Target, coenzyme PQQ synthesis protein D (PqqD) from Bacillales: MTNVYLAEQQITQSPDSIVSDMNGEKVMFSIASGKYYNLGLIGGRIWELIATPTTARELVEKLLQEYNVSRTACEEQVDAFLRRLHQESLIEVRNLEAHR

Starting antibody Fv: VH: QVQLVQSGAEVKKPGSSVKVSCKASGGIFRNFIISWVRQAPGQGLEWMGRIFLIFDIINYAQKFQGRVTITADKSTSTAYMELSSLRSEDTAVYYCARERSPPPLGGYDWAMDVWGQGTAVTVSS VL: DIQMTQSPSSLSASVGDRVTITCRASQSISNYLSWYQQKPGKAPKLLIYAADKLQSGVPSRFSGSGSGTDFTLTITSLQPEDFATYYCQQSDSAEWTFGQGTKVEIK

Structure prediction before any mutation:
Amino acid sequence: MTNVYLAEQQITQSPDSIVSDMNGEKVMFSIASGKYYNLGLIGGRIWELIATPTTARELVEKLLQEYNVSRTACEEQVDAFLRRLHQESLIEVRNLEAHR
Amino acid sequence: QVQLVQSGAEVKKPGSSVKVSCKASGGIFRNFIISWVRQAPGQGLEWMGRIFLIFDIINYAQKFQGRVTITADKSTSTAYMELSSLRSEDTAVYYCARERSPPPLGGYDWAMDVWGQGTAVTVSS
Amino acid sequence: DIQMTQSPSSLSASVGDRVTITCRASQSISNYLSWYQQKPGKAPKLLIYAADKLQSGVPSRFSGSGSGTDFTLTITSLQPEDFATYYCQQSDSAEWTFGQGTKVEIK
């Protein structure tokens, strides 16, 4: 249910974040909130992929190609990560189903 | 193991400035986030500001904006907090603390996990 | 700014007692809350972060719970070394704020 909802939405970065590399992991500072975030290795890759609008389904497919992880685990982790970013206003989400 | 060691106690006159140092050992200093917190006698803790060393960005608490300056010297692994135009109300123990880095994926563990021993500053006329 | 209100301001308890301290935020802070212990003349020590996660080296008798606006620190069997003042602190905003503290005294 949750994965289907996010799998159909377009996700892109919110503007006004500064990103840096910290020992191979990505760290981020939000200019809007003044808060600091550790995206990590996989979270850093997700951040790169959402520089252009993409769906959670597309993200999962790319990550499964790049990492040795089950589809179910990947879907759950992507969903949890995107929900956290959305809670922090770090991503913009558009509902493709409303498009119809 | 990360340790923070602060400069010694100071006695100051009103209107002057104080600069407290906080030397870090262990860890990679340029990756640290250093906060400053003060505690007046018999009172609670008051957050003053922080420096994000990896970005060279500083946040100040609104109450201290304009009077506090937070800096660092990466070559000596030392952070500094300078408070100007001192008043008797600035008599307090001043602490530096390292902010905990949140874990990757869902990081949200912002807290101060390593503290300096504190620097007592007395402002007396 | 986000105000943090602790309750009670002080309490007296005996060794072995279960002690509960509460912290209320003036607005939702999700789980961005930490608890600190401070003994007289010493720096604060982190006990709990992210509302319910135990910091390394902290005894398991300490636990945290809550989310949103209402948070609780629990000591399940009070020990003599737990005589201290406890502070909550929110990290949801860029400007961090502490509760006023709760002093735990031994009866």
């Amino acid at each position: 249910m949750t994965n289907v909802y996010l799998a159909e939405q377009q996700i892109t970065q919110s503007p006004d974040s500064i990103v840096s590399d910290m020992n191979g992991e990505k760290v981020m500072f939000s200019i809007a909130s003044g808060k600091y975030y550790n995206l990590g290795l996989i979270g850093g890759r997700i951040w790169e992929l959402i520089a252009t609008p993409t769906t959670a389904r597309e993200l999962v497919e790319k990550l499964l190609q790049e990492y040795n992880v089950s589809r179910t685990a990947c879907e759950e982790q992507v969903d949890a990560f995107l929900r956290r970013l959305h809670q922090e206003s770090l991503i913009e989400v558009r509902n493709l189903e409303a498009h119809r | 193991q990360v340790q923070l060691v602060q400069s010694g106690a100071e006695v100051k006159k009103p209107g002057s400035s104080v600069k407290v140092s906080c030397k870090a050992s262990g860890g990679i200093f340029r990756n640290f986030i250093i906060s400053w917190v003060r505690q007046a006698p018999g009172q609670g803790l008051e957050w003053m500001g922080r420096i994000f060393l990896i970005f060279d960005i500083i946040n100040y608490a609104q109450k201290f904006q304009g009077r506090v300056t937070i800096t660092a010297d990466k070559s000596t692994s030392t952070a500094y907090m300078e408070l100007s135009s001192l008043r008797s109300e600035d008599t307090a123990v001043y602490y530096c603390a390292r902010e905990r880095s949140p874990p990757p994926l869902g990081g949200y563990d912002w807290a101060m996990d390593v503290w300096g021993q504190g620097t007592a500053v007395t402002v007396s006329s | 700014d986000i105000q943090m209100t602790q309750s009670p301001s002080s309490l007296s308890a005996s060794v072995g007692d279960r002690v509960t301290i509460t912290c209320r935020a003036s607005q939702s802070i999700s789980n961005y809350l930490s608890w600190y212990q401070q003994k007289p003349g010493k720096a604060p020590k982190l006990l709990i972060y992210a509302a319910d996660k135990l910091q390394s080296g902290v005894p398991s008798r300490f636990s945290g719970s809550g989310s949103g606006t209402d948070f609780t620190l629990t000591i399940t069997s009070l020990q003599p070394e737990d005589f201290a003042t406890y502070y909550c602190q929110q990290s949801d905003s860029a400007e961090w704020t502490f509760g006023q503290g709760t002093k735990v005294e031994i009866k």

The site spans target strands, including Met22, Val27, Phe29 and Lys35 to Gly40, and a helix carrying Phe81, Arg84 and Glu88. CDR-H1 and CDR-H2 lie against the strands, while CDR-H3 and VL reach both strands and helix.

Antibody residues are marked VH or VL and numbered sequentially along each chain; unmarked residues belong to the target. All structures and outcomes come from computation, with nothing measured experimentally. The starting Fv is the first running best.

## Round 1: VH 33

Changing VH isoleucine 33 to valine leaves the rank about level with the running best. Both branched side chains pack against Tyr36, so the extra carbon of isoleucine seems dispensable. The edit is not kept.

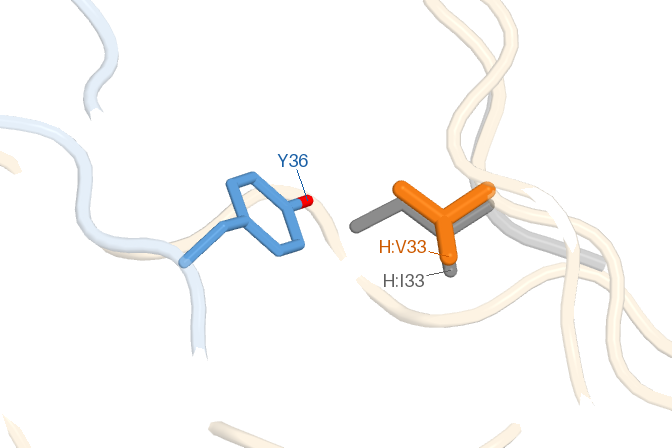
VH isoleucine 33 to valine beside Tyr36, with the old side chain gray, the new one orange and target residues blue. Only one of the repeated predictions is pictured each time, with dashes for its possible hydrogen bonds; the text follows the consensus of the predictions, so the two can differ.

## Round 2: VH 28 and 31

With VH isoleucine 28 to arginine and VH asparagine 31 to leucine, the design ranks lower. The original residues graze Asn23 and rest on Met22, respectively. The variant cannot be placed reliably, and the loss cannot be assigned to either edit.

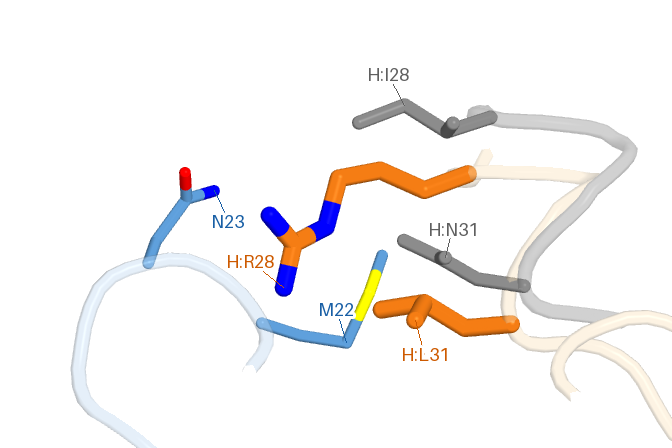
VH isoleucine 28 to arginine and asparagine 31 to leucine, near Met22 and Asn23.

## Round 3: VH 33

VH isoleucine 33 to tyrosine has a strongly negative predicted effect. No dependable binding geometry emerges. Since isoleucine and valine both fit against Tyr36, the likely problem is too little room for a ring.

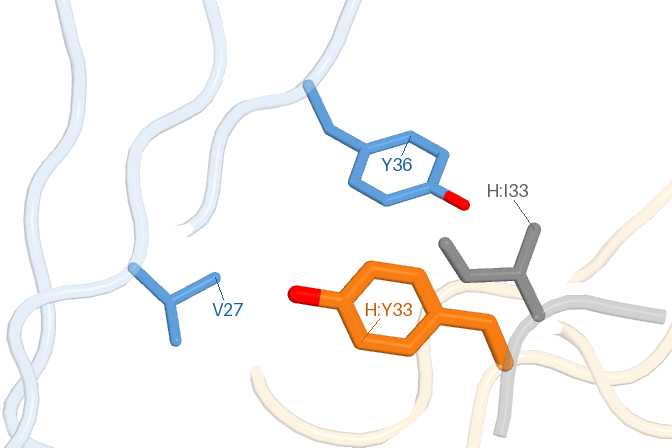
VH isoleucine 33 to tyrosine, with Val27 and Tyr36.

## Round 4: VH 28 and 52

Combining VH isoleucine 28 to glutamine with VH phenylalanine 52 to tryptophan lowers predicted affinity. VH Phe52 normally packs against Phe29 and Tyr36. A larger ring might crowd them, but the new arrangement is uncertain and two residues change together.

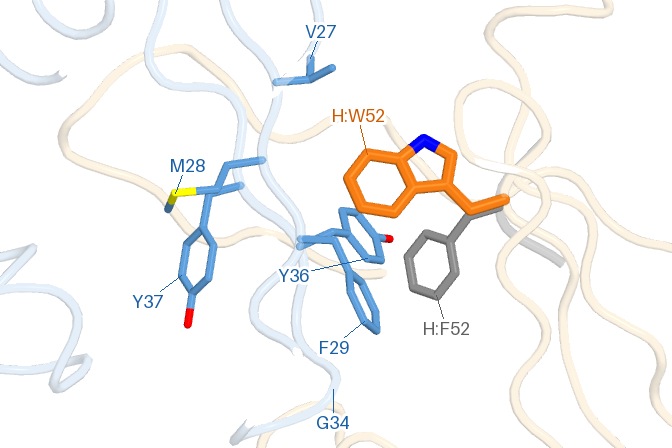
VH phenylalanine 52 to tryptophan, near Phe29, Gly34 and Tyr36.

## Round 5: VH 104 and 107

The predicted effect of VH proline 104 to glutamate plus VH glycine 107 to proline is negative. The original proline lies on Gly40 and the glycine just reaches Arg84. Moving a proline could reshape CDR-H3, though there is no trustworthy model to confirm this.

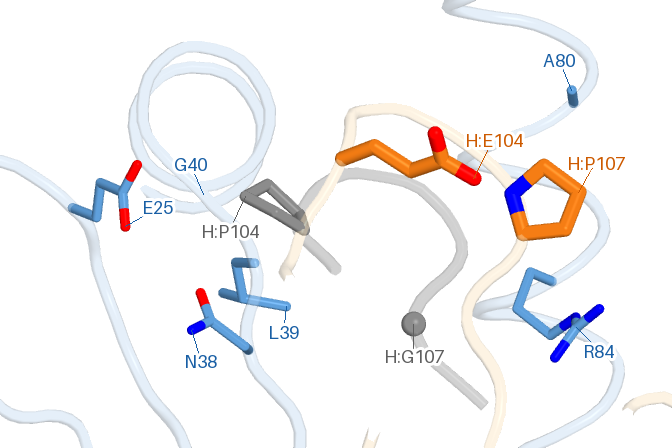
VH proline 104 to glutamate and glycine 107 to proline, near Asn38, Gly40 and Arg84.

## Round 6: VH 55

VH phenylalanine 55 to tyrosine ranks lower. The phenylalanine covers Ile18, Ser20, Val27, Met28, Phe29 and Tyr36. Tyrosine's placement is unresolved, but its hydroxyl may lack a partner on this largely nonpolar patch.

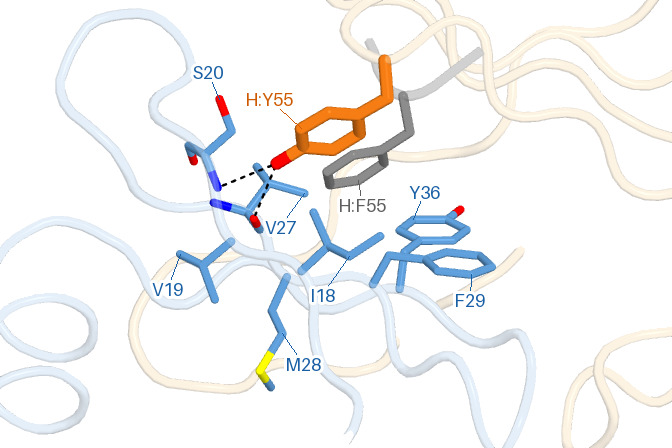
VH phenylalanine 55 to tyrosine, among Ile18, Ser20, Val27 and Phe29.

## Round 7: VH 52 and 102

Predicted affinity is lower after VH phenylalanine 52 to proline and VH proline 102 to aspartate. The first edit removes the ring against Phe29 and Tyr36; the second alters a residue whose backbone hydrogen-bonds to Asn38. Either could matter, and the complex is too uncertain to tell.

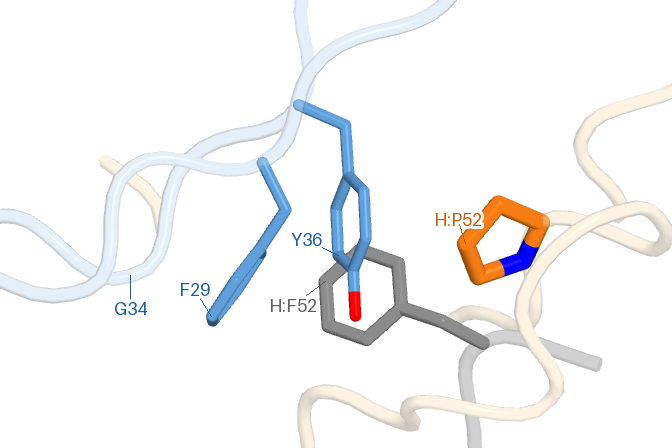
VH phenylalanine 52 to proline, with Phe29, Gly34 and Tyr36.

## Round 8: VH 104 and VL 32

VH proline 104 to tyrosine with VL tyrosine 32 to arginine makes little difference to the rank. VH Tyr104 extends the Gly40 contact to Leu39 and Phe81. VL Arg32 replaces a hydrogen bond and packing at Glu88 with a salt bridge, but approaches the positive Lys35. VH Trp110 also loses its contacts, so gains and costs may cancel. Neither edit is kept.

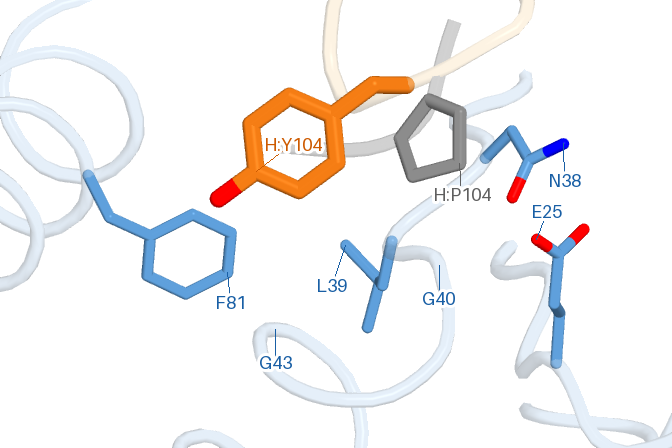
VH proline 104 to tyrosine, near Leu39, Gly40 and Phe81.

## Round 9: VH 28

For VH isoleucine 28 to asparagine, the predicted effect is neutral. A glancing contact with Asn23 gives way to no persistent contact, suggesting that this position contributes little. Isoleucine stays.

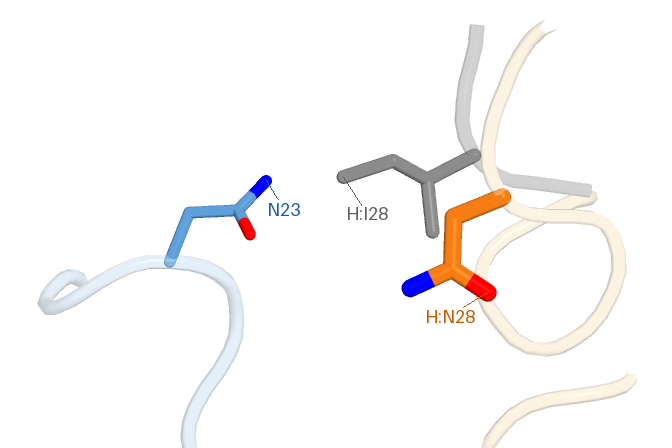
VH isoleucine 28 to asparagine, near Asn23.

## Round 10: VH 55 and 57

Together, VH phenylalanine 55 to tryptophan and VH isoleucine 57 to serine rank far lower. Both original residues pack against Phe29. The pair enlarges one side chain and makes the other small and polar; without a reliable structure, their effects remain entangled.

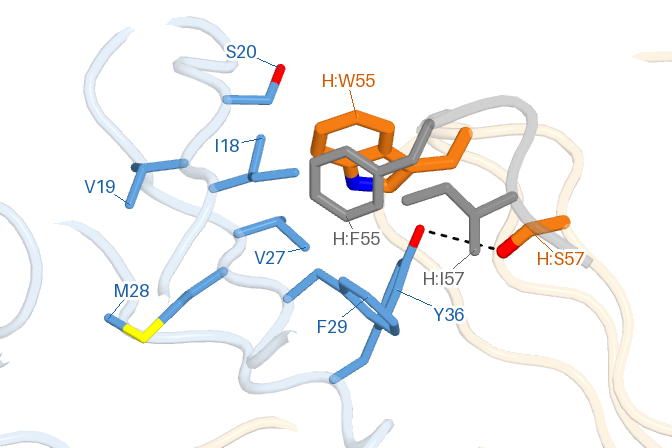
VH phenylalanine 55 to tryptophan and isoleucine 57 to serine, near Ile18, Val27 and Phe29.

## Round 11: VL 92

Predicted affinity is about the same with VL aspartate 92 to tyrosine. The backbone hydrogen bond to Lys35 disappears and tyrosine finds no lasting partner, so that bond appears nonessential. Aspartate is retained.

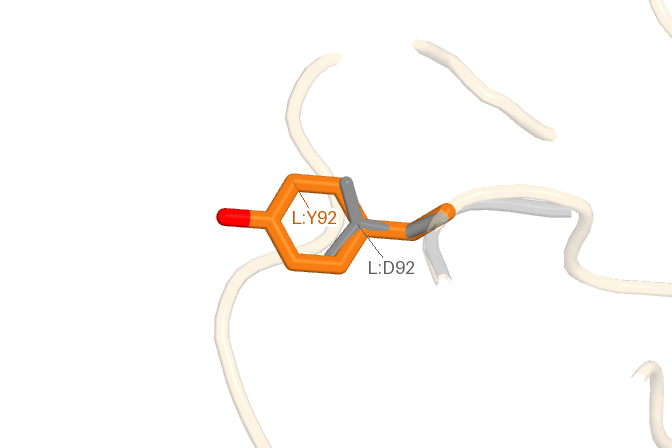
VL aspartate 92 to tyrosine, with the old binder overlaid on the new pose and no target residue close enough to draw.

## Round 12: VH 105

VH leucine 105 to phenylalanine leaves the rank essentially unchanged. Leucine packs only on Phe81, while phenylalanine adds Leu39, Arg84, Leu85 and a backbone hydrogen bond with Asn38. Meanwhile VH Trp110 loses its hold on Lys35, Tyr36 and Tyr37, perhaps offsetting the gain. The edit is set aside.

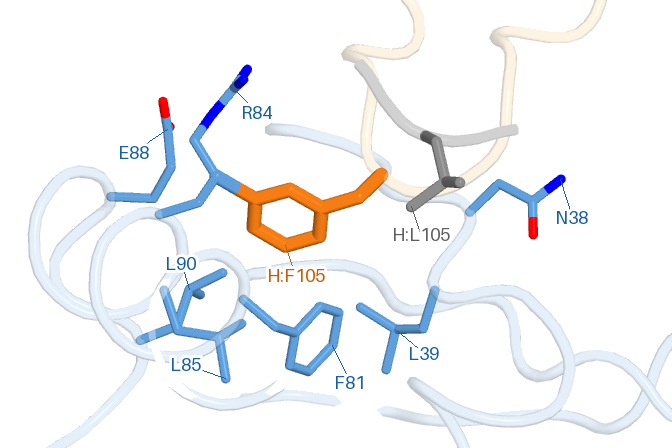
VH leucine 105 to phenylalanine near Leu39, Phe81, Arg84 and Leu85, with the old binder overlaid on the new pose.

## Round 13: VH 101

With VH serine 101 to phenylalanine, predicted affinity is higher. Serine has no steady contact, whereas the ring packs against Met22, Val27 and Asn38, probably burying nonpolar surface that was left uncovered. VH Glu99 also gains a hydrogen bond to Tyr36, although VH Phe55 leaves that residue. This design becomes the running best.

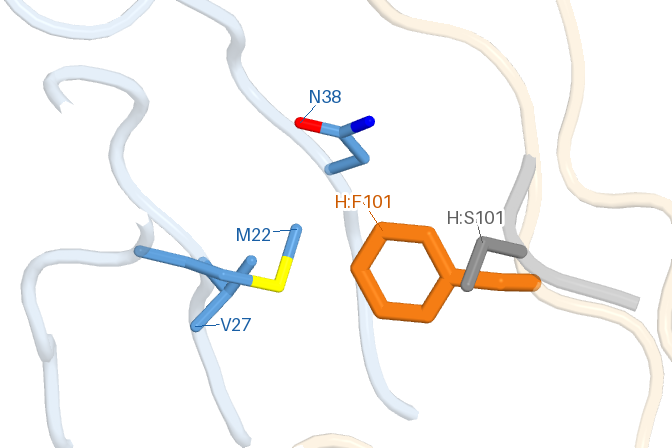
VH serine 101 to phenylalanine, with Met22, Val27 and Asn38.

## Round 14: VL 96

VL tryptophan 96 to serine has a negative predicted effect. Tryptophan only brushes Tyr36, yet its removal also costs the VH Glu99 contacts with Tyr36 and the VH Trp110 packing on Lys35. The large ring may support CDR-H3 from behind.

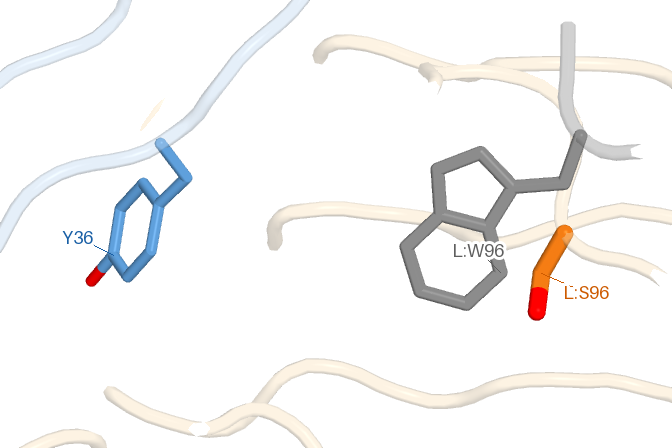
VL tryptophan 96 to serine, near Tyr36.

## Round 15: VH 55 and VL 30

The pair VH phenylalanine 55 to alanine and VL serine 30 to histidine ranks about level with the running best. Alanine gives up broad strand packing and merely grazes Ile18 and Ser20. Histidine turns a faint Gln87 contact into packing, while VH Phe52 reaches Val27 and VH Ile57 reaches Ile18. These gains may compensate for the missing ring. Neither edit is carried forward.

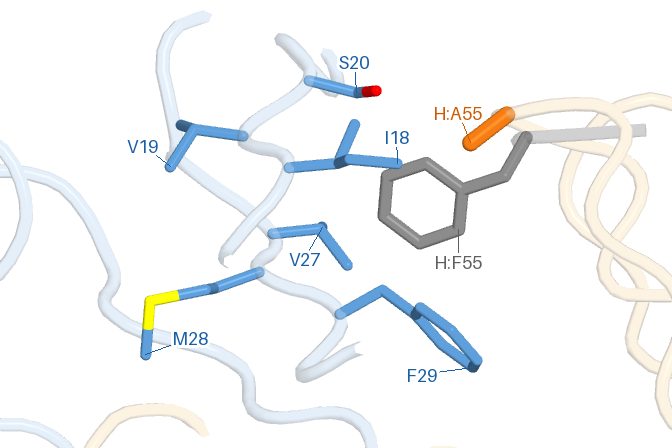
VH phenylalanine 55 to alanine, near Ile18, Ser20, Val27 and Phe29.

## Round 16: VH 55 and 108

VH phenylalanine 55 to tryptophan together with VH tyrosine 108 to tryptophan ranks far higher. VH Trp55 keeps the packing on Ile18, Val27, Met28 and Phe29 and hydrogen-bonds to Ser20. VH Trp108 retains Tyr37, Arg84 and Glu88, adding Leu85 and a hydrogen bond to the Asn38 backbone.

Tryptophan offers both a broad face and an NH donor, which plausibly suits each spot, but neither edit is tested alone. Round 10 also has VH Trp55, so its loss may reflect VH Ser57 or the different background. Both tryptophans join the running best.

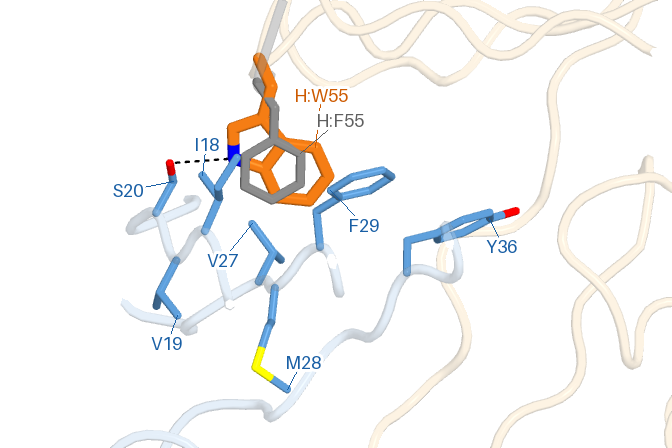
VH phenylalanine 55 to tryptophan, among Ile18, Ser20, Val27, Met28 and Phe29.

## Round 17: VH 107

Changing VH glycine 107 to leucine lowers predicted affinity. Both residues only skim Arg84, so contacts do not explain the loss. The loop may need glycine's backbone freedom, which would also fit round 5.

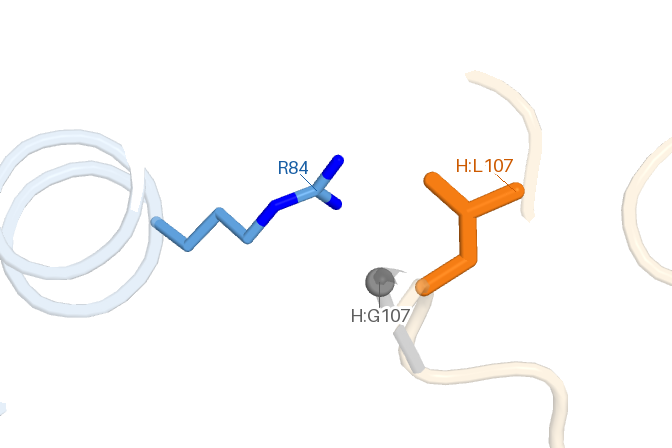
VH glycine 107 to leucine, beside Arg84.

## What the target asks of a binder

The overall best comes from round 16 and carries VH Trp55, Phe101 and Trp108. It ranks far higher than the start, with moderate confidence in its predicted interface.

Final design: VH: QVQLVQSGAEVKKPGSSVKVSCKASGGIFRNFIISWVRQAPGQGLEWMGRIFLIWDIINYAQKFQGRVTITADKSTSTAYMELSSLRSEDTAVYYCARERFPPPLGGWDWAMDVWGQGTAVTVSS VL: DIQMTQSPSSLSASVGDRVTITCRASQSISNYLSWYQQKPGKAPKLLIYAADKLQSGVPSRFSGSGSGTDFTLTITSLQPEDFATYYCQQSDSAEWTFGQGTKVEIK

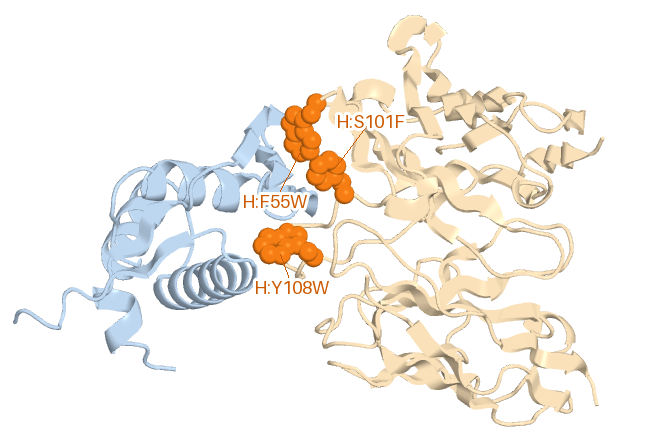
The whole final complex, with the target pale blue, the binder pale orange and side chains that differ from the start as orange spheres.

The predictions favor aromatic cover of the strands and neighboring helix. The clearest single gain is phenylalanine at VH 101, over Met22 and Val27. Tryptophans at VH 55 and 108 are favored as a pair, combining packing with hydrogen bonds to Ser20 and the Asn38 backbone.

Around Phe29 and Tyr36, the models favor a compact branched residue at VH 33 and retaining VH Phe52 and Ile57, though these two are only changed in pairs. VH Glu99 and Trp110 hydrogen-bond to Tyr36, while VL Tyr32 and Asp92 supply polar partners for Glu88 and Lys35.

The predictions argue against tyrosine at VH 33 or 55, shrinking VL Trp96, and replacing VH Gly107. Extra bulk at VH 104 or 105 adds contacts without a predicted gain, so each new contact needs weighing against what the rest of the interface loses.